User: Which sequences are we starting from?

Expert: The target is a bacterial AtuA-like ferredoxin-fold domain-containing protein: MKIALSEIAYARSGDKGSQANIGLIAYNEKGYALLEKKLTLPLLLSYFSPLNPNQIIRYDLPNLLAFNIILKGVLKGGASECLSLDSQGKSLGQALLNLELELTEDERKEASSYKETK

The starting binder is an antibody Fv: VH: EVQLQQSGAELARPGASVKLSCKASGYDFTEYYIQWVKQRPGQGLEWIGAIFPGDGVTRYIQNFKGKATLTADKSSSTAYMQLSSLASEDSAVYYCARLETTNTSYWIGYWGQGTSVTVSS VL: DIVMTQSPASLSMAIGEKVTIRCITSTDVDNYFNWYQQKPGEPPKLLISEATKLQPGVPSRFSSSGYGTDFVFTIENMLSEDVADYYCLQMDPRQQTFGGGTKLEIK

Predicted complex (target, then binder):
């Protein structure tokens, strides 16, 4: 079944110079493992192609169950209609959370459980 | 094993179109970009563009916009390149190749055997 | 457009000599840069990825250095099996550019 990343993670985004940074944080270890396997660089390149990045990098932060995703060369210019509309009203982190992955029902259930603290 | 099997040689007249195929096996076709590269006889390599079969998103270098059309069929694990309005400069070997990735880098690693296209009057 | 300048276009070398090929990009490509070998009738073969990383099975006499815009490929102690065409490639996902190639021959 197709599920949006928002069901298994949350995200924050920011800018530094000509690049955009997206922190993507899985709810739990199962979600992290699924993202590590399935949220590949080719998928990210395709998904963000309307922003016309000149590079994409995914840094893995396994001790935080998180990823830092770097989009280079995206501060100015050719966003797609959905991403150009998002540059002011929604963050790139929210745009990433709309990306869909193919998961089994068991995978979705296991990955969507929040990791409880305190 | 990863394999990219390209269609056989094409002979065409000026102004015609040809459609080249690249059948992938040994991996999940929807997870990797397919690149296309042109090489004229005795000349260098020229990148045409790429397609991501998972969603059909394409990229082309400017010189091939309107000349090449990239498509992919997920059910047959086959990528296609159509060349239109053929001219003598389109006579070449055309390669398909798979983009290899890590989290931080990419390169073209697996190549098909090439398809020869000859345009003659 | 990212322009790639590869030099020299051809090279005649004796066995045992050092081969040097240079590529210069018009735009900073960090280490998203690769080197390929092509023998007649064959598709290109990847020798070096990420500017400096030698592929498995490629002899240690091959090497490369560089970052950003200036890249150098080297064969120490050329052998007869090294006769081939050599290409650099920059890996910008928007447009990839091969160098014009270097034809390497035995003197």

User: Where do they meet?

Expert: The site covers a target helix from Leu41 to Ser49, a loop at Asn52 and Pro53, a strand from Asn54 to Asp60, and nearby Lys72. Binder residues carry H: or L: for heavy or light chain, numbered sequentially along each; target residues have no prefix. All structures here are modeled, and every effect on binding is predicted rather than measured. Each round is compared with the parent sequence, the best design so far.

User: What does tyrosine in place of H:Thr102 do? This CDR-H3 threonine only grazes Leu41.

Expert: It ranks far worse and is dropped. No reliable binding arrangement emerges, so the cause is uncertain; the loop may lack room for a ring.

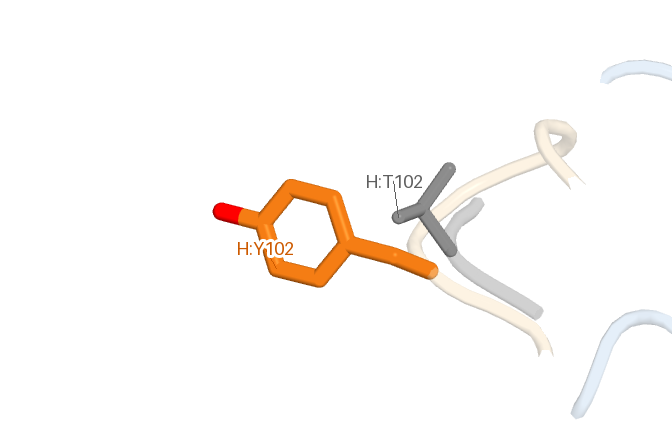
Tyrosine in place of H:Thr102, overlaid on the parent's pose, with the old side chain gray and the new orange; target residues, blue in these close-ups, are too distant to appear. Throughout, dashed lines are the polar contacts of just the one model drawn; a bond that most other predictions lack is treated as absent in the text.

User: And tryptophan in place of H:Tyr33, in CDR-H1? The tyrosine rests against Pro42, Leu45 and Ser46, hydrogen-bonding to Ser46's backbone.

Expert: That is predicted to stabilize the complex, and it joins the parent sequence. Tryptophan keeps those neighbors but bonds to Pro42's backbone instead, while H:Arg59 gains a bond to Ser49. The broader ring probably covers the helix better.

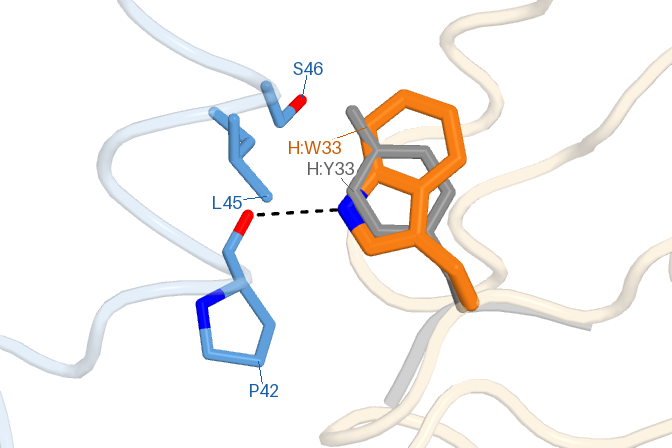
Tryptophan in place of H:Tyr33, beside Pro42, Leu45 and Ser46.

User: What about tyrosine in place of H:Phe52, which lies against Pro42, Leu43 and Ser46 from CDR-H2?

Expert: The ranking is about the same, so phenylalanine stays. Tyrosine touches the same residues, and its hydroxyl apparently finds no partner.

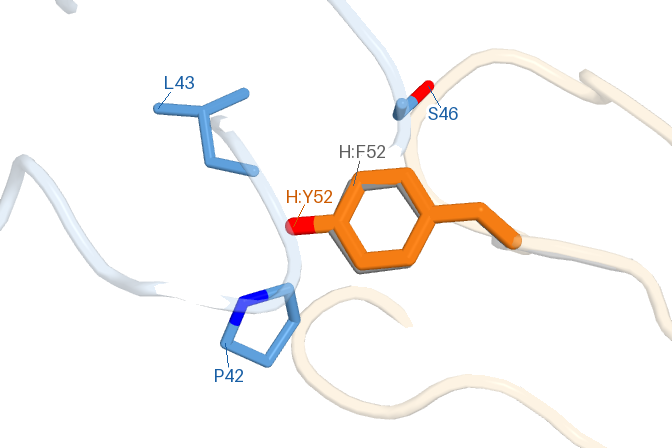
Tyrosine in place of H:Phe52, with Pro42, Leu43 and Ser46.

User: Phenylalanine in place of H:Tyr106? This CDR-H3 ring meets Leu41 and Leu45.

Expert: The variant is a poorer predicted binder and is set aside. The ring keeps Leu45 but trades Leu41 for Gln55, suggesting that the hydroxyl helps position it.

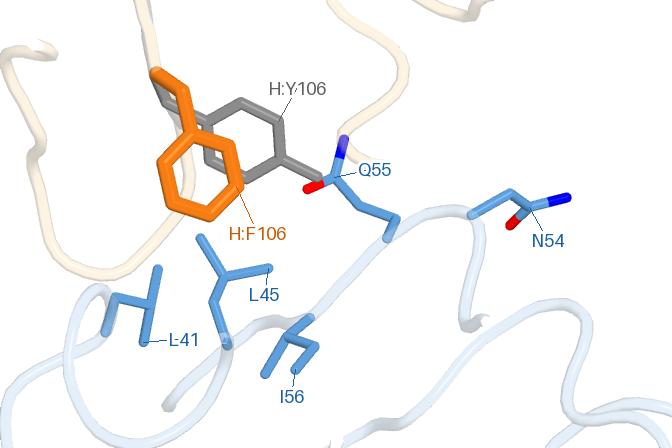
Phenylalanine in place of H:Tyr106, near Leu41, Leu45 and Gln55.

User: Take glutamine in place of H:Asn103 with methionine in place of L:Asp30. The asparagine lies along Arg58, pairs with its backbone and hydrogen-bonds to Asp60; the aspartate forms a salt bridge with Lys72.

Expert: Together they are predicted to weaken binding greatly, and neither is kept. Glutamine holds Arg58 but loses Asp60, and methionine exchanges the salt bridge for contact with Gln55. Either lost polar link could be responsible.

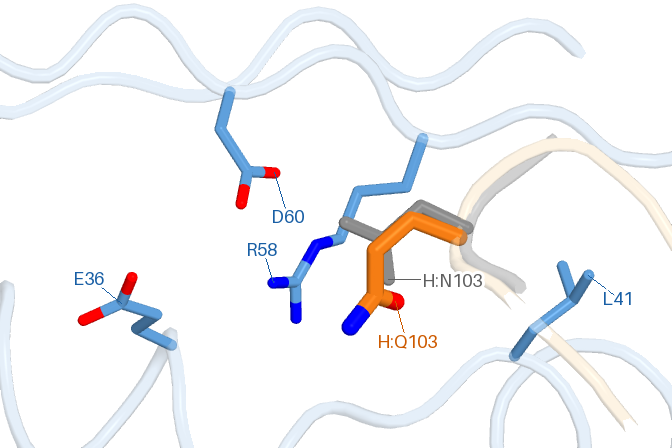
Glutamine in place of H:Asn103, near Arg58 and Asp60.

User: How about phenylalanine in place of L:Tyr32 and tyrosine in place of L:Arg94? The old tyrosine touches Gln55; the arginine lies over Asn52, Pro53 and Asn54, near the target's positive Lys76.

Expert: This gives a better predicted binder, and both swaps carry forward. L:Phe32 adds Ile57. L:Tyr94 contacts Leu45, Ser49, Asn52 and Pro53 and hydrogen-bonds to Leu45's backbone. H:Tyr106 gains Gln55 and a bond to Ile56's backbone, and L:Asp92 bonds to Asn54, though H:Arg59's extra bond and L:Pro93's contact with Asn54 disappear. Closer packing or relief of charge repulsion may help, but neither swap can claim the credit alone.

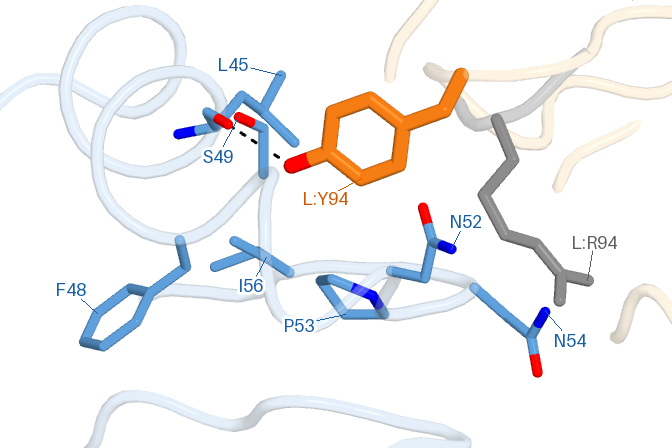
Tyrosine in place of L:Arg94, among Leu45, Ser49, Asn52 and Pro53.

User: What follows from tryptophan in place of H:Thr104, which sits against Ile57 and Tyr59?

Expert: It ranks much worse, so threonine remains. The model finds no trustworthy placement for the binder; plausibly the indole is too bulky beside the strand.

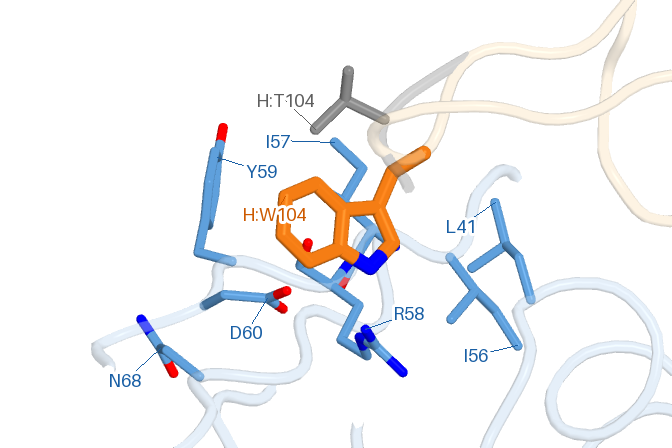
Tryptophan in place of H:Thr104, overlaid on the parent's pose near Ile57 and Tyr59.

User: And glycine in place of H:Phe52, with histidine in place of H:Asn103? The originals touch the helix and the Arg58–Asp60 stretch, respectively.

Expert: The pair is predicted to destabilize the complex and is discarded. Histidine keeps asparagine's partners and adds a bond to Arg58, whereas glycine makes no lasting contact. The missing ring is the likelier cause.

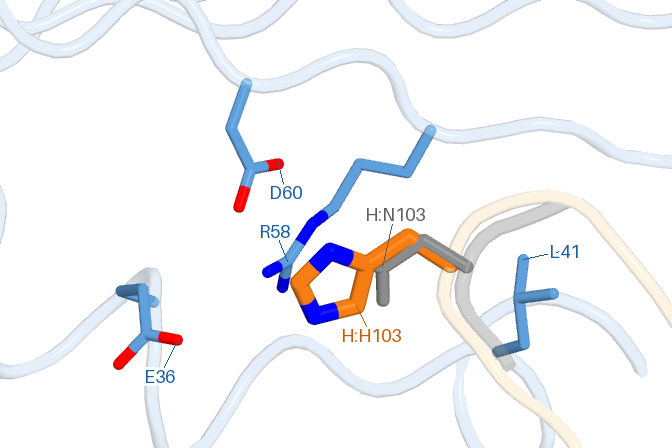
Histidine in place of H:Asn103, with Arg58 and Asp60.

User: Consider leucine in place of H:Thr104 and glutamine in place of L:Tyr94. Threonine meets Ile57 and Tyr59, while tyrosine spans helix and loop.

Expert: That is a far poorer predicted binder, leaving the parent sequence unchanged. Leucine keeps only Tyr59, and glutamine only Asn52. The binder moves, and the bonds from H:Arg59 to Asn52 and H:Tyr106 to Ile56 break. A larger residue at H:104 may push it out of place, though the swaps aren't separated.

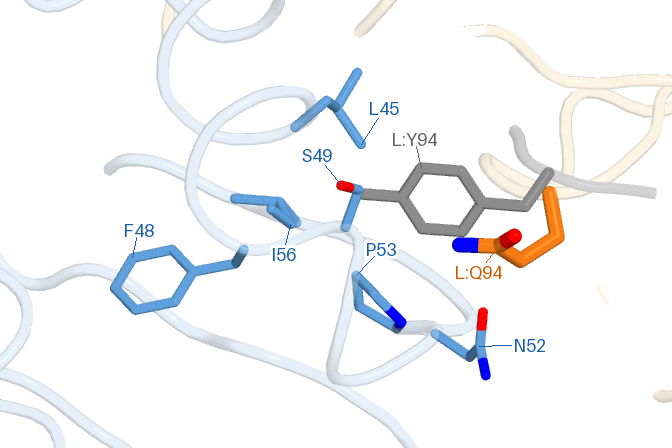
Glutamine in place of L:Tyr94, near Leu45, Asn52 and Pro53.

User: Arginine in place of H:Asn103, plus isoleucine in place of L:Tyr94? The originals bond to Arg58 and Asp60, and to Leu45's backbone, respectively.

Expert: Predicted binding weakens sharply, and both are dropped. Arginine forms salt bridges with Glu36 and Asp60 but brings positive charge beside Arg58. Isoleucine reaches only Asn52 and Pro53, and the H:Tyr106 and L:Asp92 hydrogen bonds vanish. Repulsion and these losses may outweigh the new bridges.

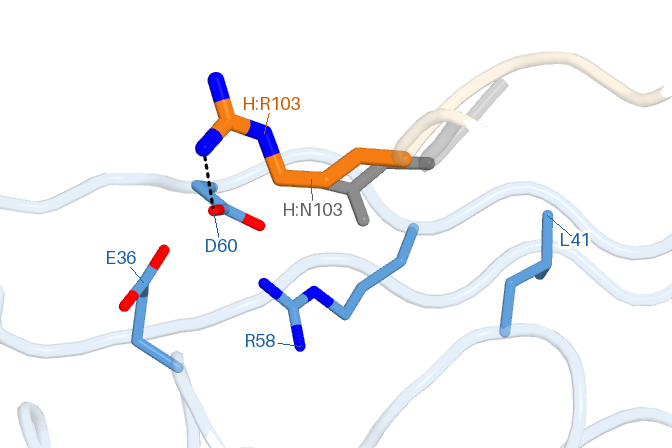
Arginine in place of H:Asn103, with Glu36, Arg58 and Asp60.

User: What of leucine in place of L:Phe32 and asparagine in place of L:Asp92? The ring touches Gln55 and Ile57; the aspartate hydrogen-bonds to Asn54.

Expert: They rank level with the parent sequence, which stays. Leucine loses Ile57, asparagine keeps the bond, and H:Thr104 trades Tyr59 for a backbone bond to Gln55. Neither the ring nor the charge seems essential.

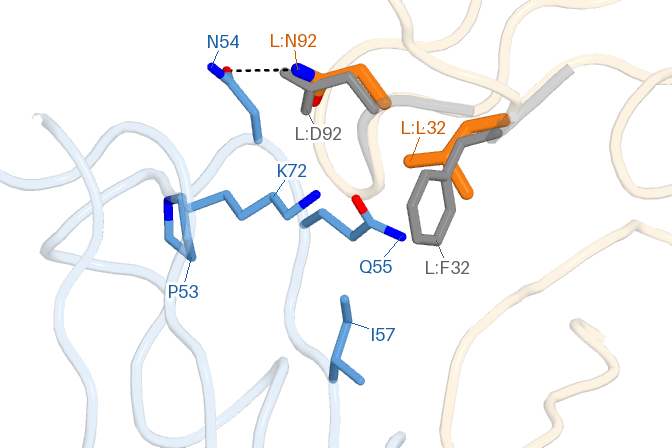
Leucine in place of L:Phe32 and asparagine in place of L:Asp92, near Asn54, Gln55 and Ile57.

User: How does tyrosine in place of H:Phe52 fare in the current parent sequence, where phenylalanine still meets Pro42, Leu43 and Ser46?

Expert: Predicted binding is essentially unchanged, and the swap isn't adopted. The contacts match, so the shared ring probably does the work.

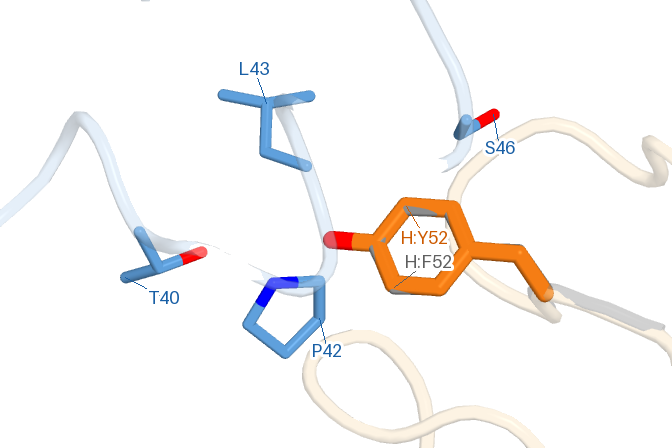
Tyrosine in place of H:Phe52, beside Thr40, Pro42, Leu43 and Ser46.

User: And tryptophan in place of that H:Phe52, with isoleucine in place of H:Tyr106? The tyrosine touches Leu41, Leu45 and Gln55 and bonds to Ile56's backbone.

Expert: The combination ranks worse and isn't kept. Tryptophan preserves the helix contacts, but isoleucine loses the bond and only brushes its neighbors. That points toward H:106, without clearing the tryptophan.

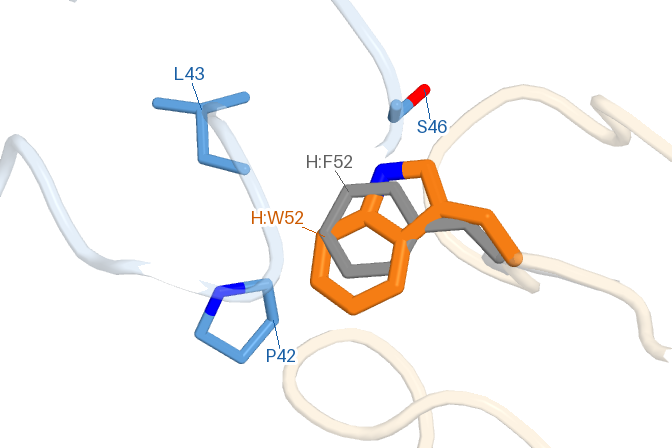
Tryptophan in place of H:Phe52, against Pro42, Leu43 and Ser46.

User: Asparagine in place of H:Trp33? The indole covers Pro42, Leu45 and Ser46 and bonds to Pro42's backbone.

Expert: This is predicted to destabilize the complex severely, so tryptophan stays. Asparagine merely skims Pro42, and is probably too small and polar to cover this helix face.

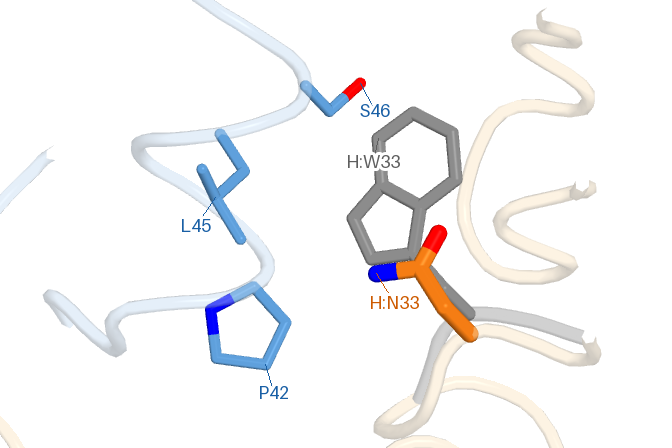
Asparagine in place of H:Trp33, with Pro42, Leu45 and Ser46.

User: What about threonine in place of H:Asp28, which has no regular target contact, alongside tyrosine in place of H:Phe52 on the helix?

Expert: The ranking hardly moves, and neither is retained. Threonine also stays clear of the target, and tyrosine repeats phenylalanine's contacts. H:Arg59 regains a bond to Ser49 without evident benefit.

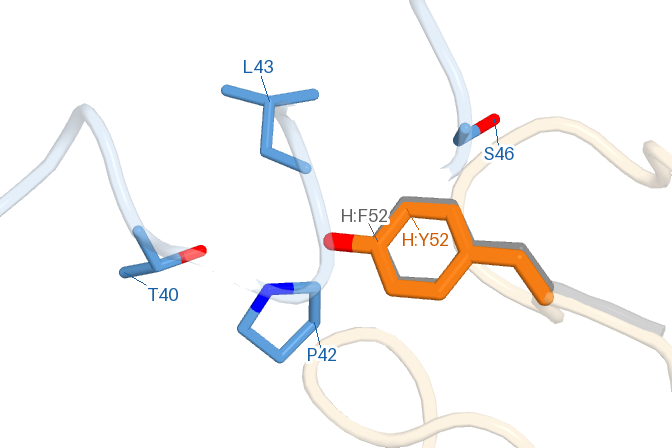
Tyrosine in place of H:Phe52, near Pro42, Leu43 and Ser46.

User: And serine in place of L:Tyr94, which touches Leu45, Ser49, Asn52 and Pro53 and bonds to Leu45's backbone?

Expert: It is a comparable predicted binder, so the parent sequence stands. Yet serine scarcely reaches Asn52, and H:Thr101 loses Leu41. The contacts don't explain this. It suggests the ring is dispensable, so the earlier gain may owe more to removing arginine, and the setbacks with glutamine and isoleucine to their accompanying swaps.

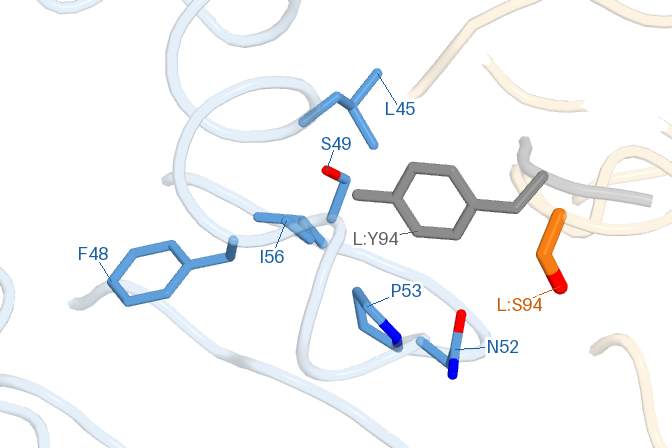
Serine in place of L:Tyr94, near Leu45, Ser49, Asn52 and Pro53.

User: Glycine in place of H:Leu99, with lysine in place of L:Asp92? The leucine lightly touches Leu45, and the aspartate bonds to Asn54.

Expert: They rank far worse and are left out. Glycine loses its hold, lysine only brushes Asn54, and the binder repositions, with CDR-H3 losing contacts to Leu41 and Tyr59. Glycine may loosen that loop, or lysine may suit Asn54 poorly.

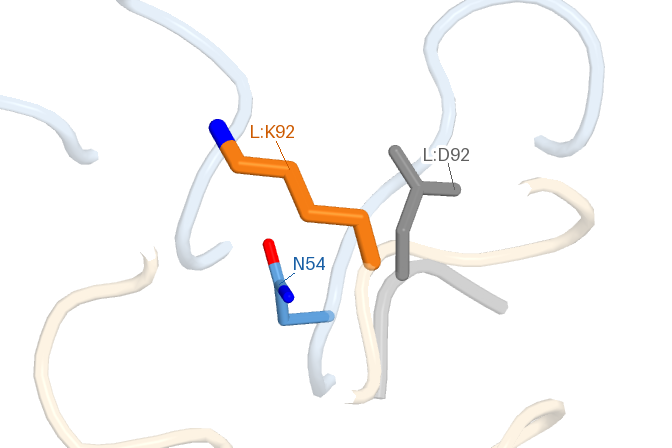
Lysine in place of L:Asp92, beside Asn54, with the parent overlaid on the new pose.

User: Which design comes out best overall?

Expert: The one carrying H:Trp33, L:Phe32 and L:Tyr94. It is a far better predicted binder than the start, with a confidently modeled interface: VH: EVQLQQSGAELARPGASVKLSCKASGYDFTEYWIQWVKQRPGQGLEWIGAIFPGDGVTRYIQNFKGKATLTADKSSSTAYMQLSSLASEDSAVYYCARLETTNTSYWIGYWGQGTSVTVSS VL: DIVMTQSPASLSMAIGEKVTIRCITSTDVDNFFNWYQQKPGEPPKLLISEATKLQPGVPSRFSSSGYGTDFVFTIENMLSEDVADYYCLQMDPYQQTFGGGTKLEIK

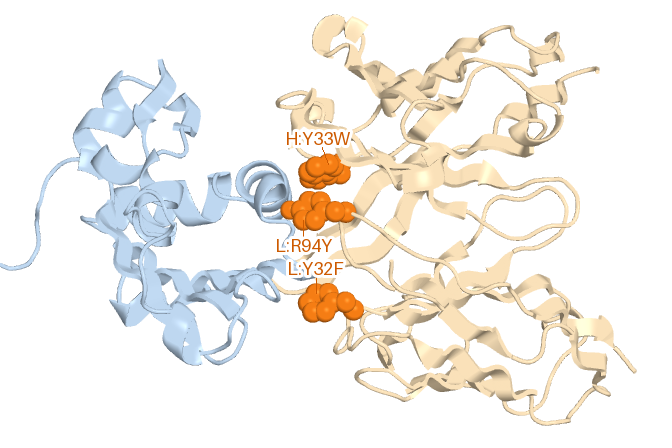
The final complex, with the target pale blue, the binder pale orange and the changed side chains as orange spheres.

User: So what does this target want from a binder?

Expert: Against the helix, the predictions favor aromatics: tryptophan at H:33, phenylalanine or tyrosine at H:52, and tyrosine at H:106, which also reaches the strand. H:Asp55 and H:Arg59 add hydrogen bonds to Ser46, Ser49 and Asn52, though neither is varied.

Along the strand, they favor compact threonines at H:102 and H:104 and asparagine at H:103, pairing with Arg58 and Asp60. The light chain appears to suit aspartate at L:30 facing Lys72, a hydrophobic residue at L:32, aspartate or asparagine at L:92, and uncharged tyrosine or serine at L:94.

They argue against bulky rings at H:102 or H:104, a small polar residue at H:33, and removing the H:106 hydroxyl. Less certainly, since the evidence comes from paired swaps, they disfavor glycine at H:52 or H:99 and positive charge at H:103, L:92 or L:94.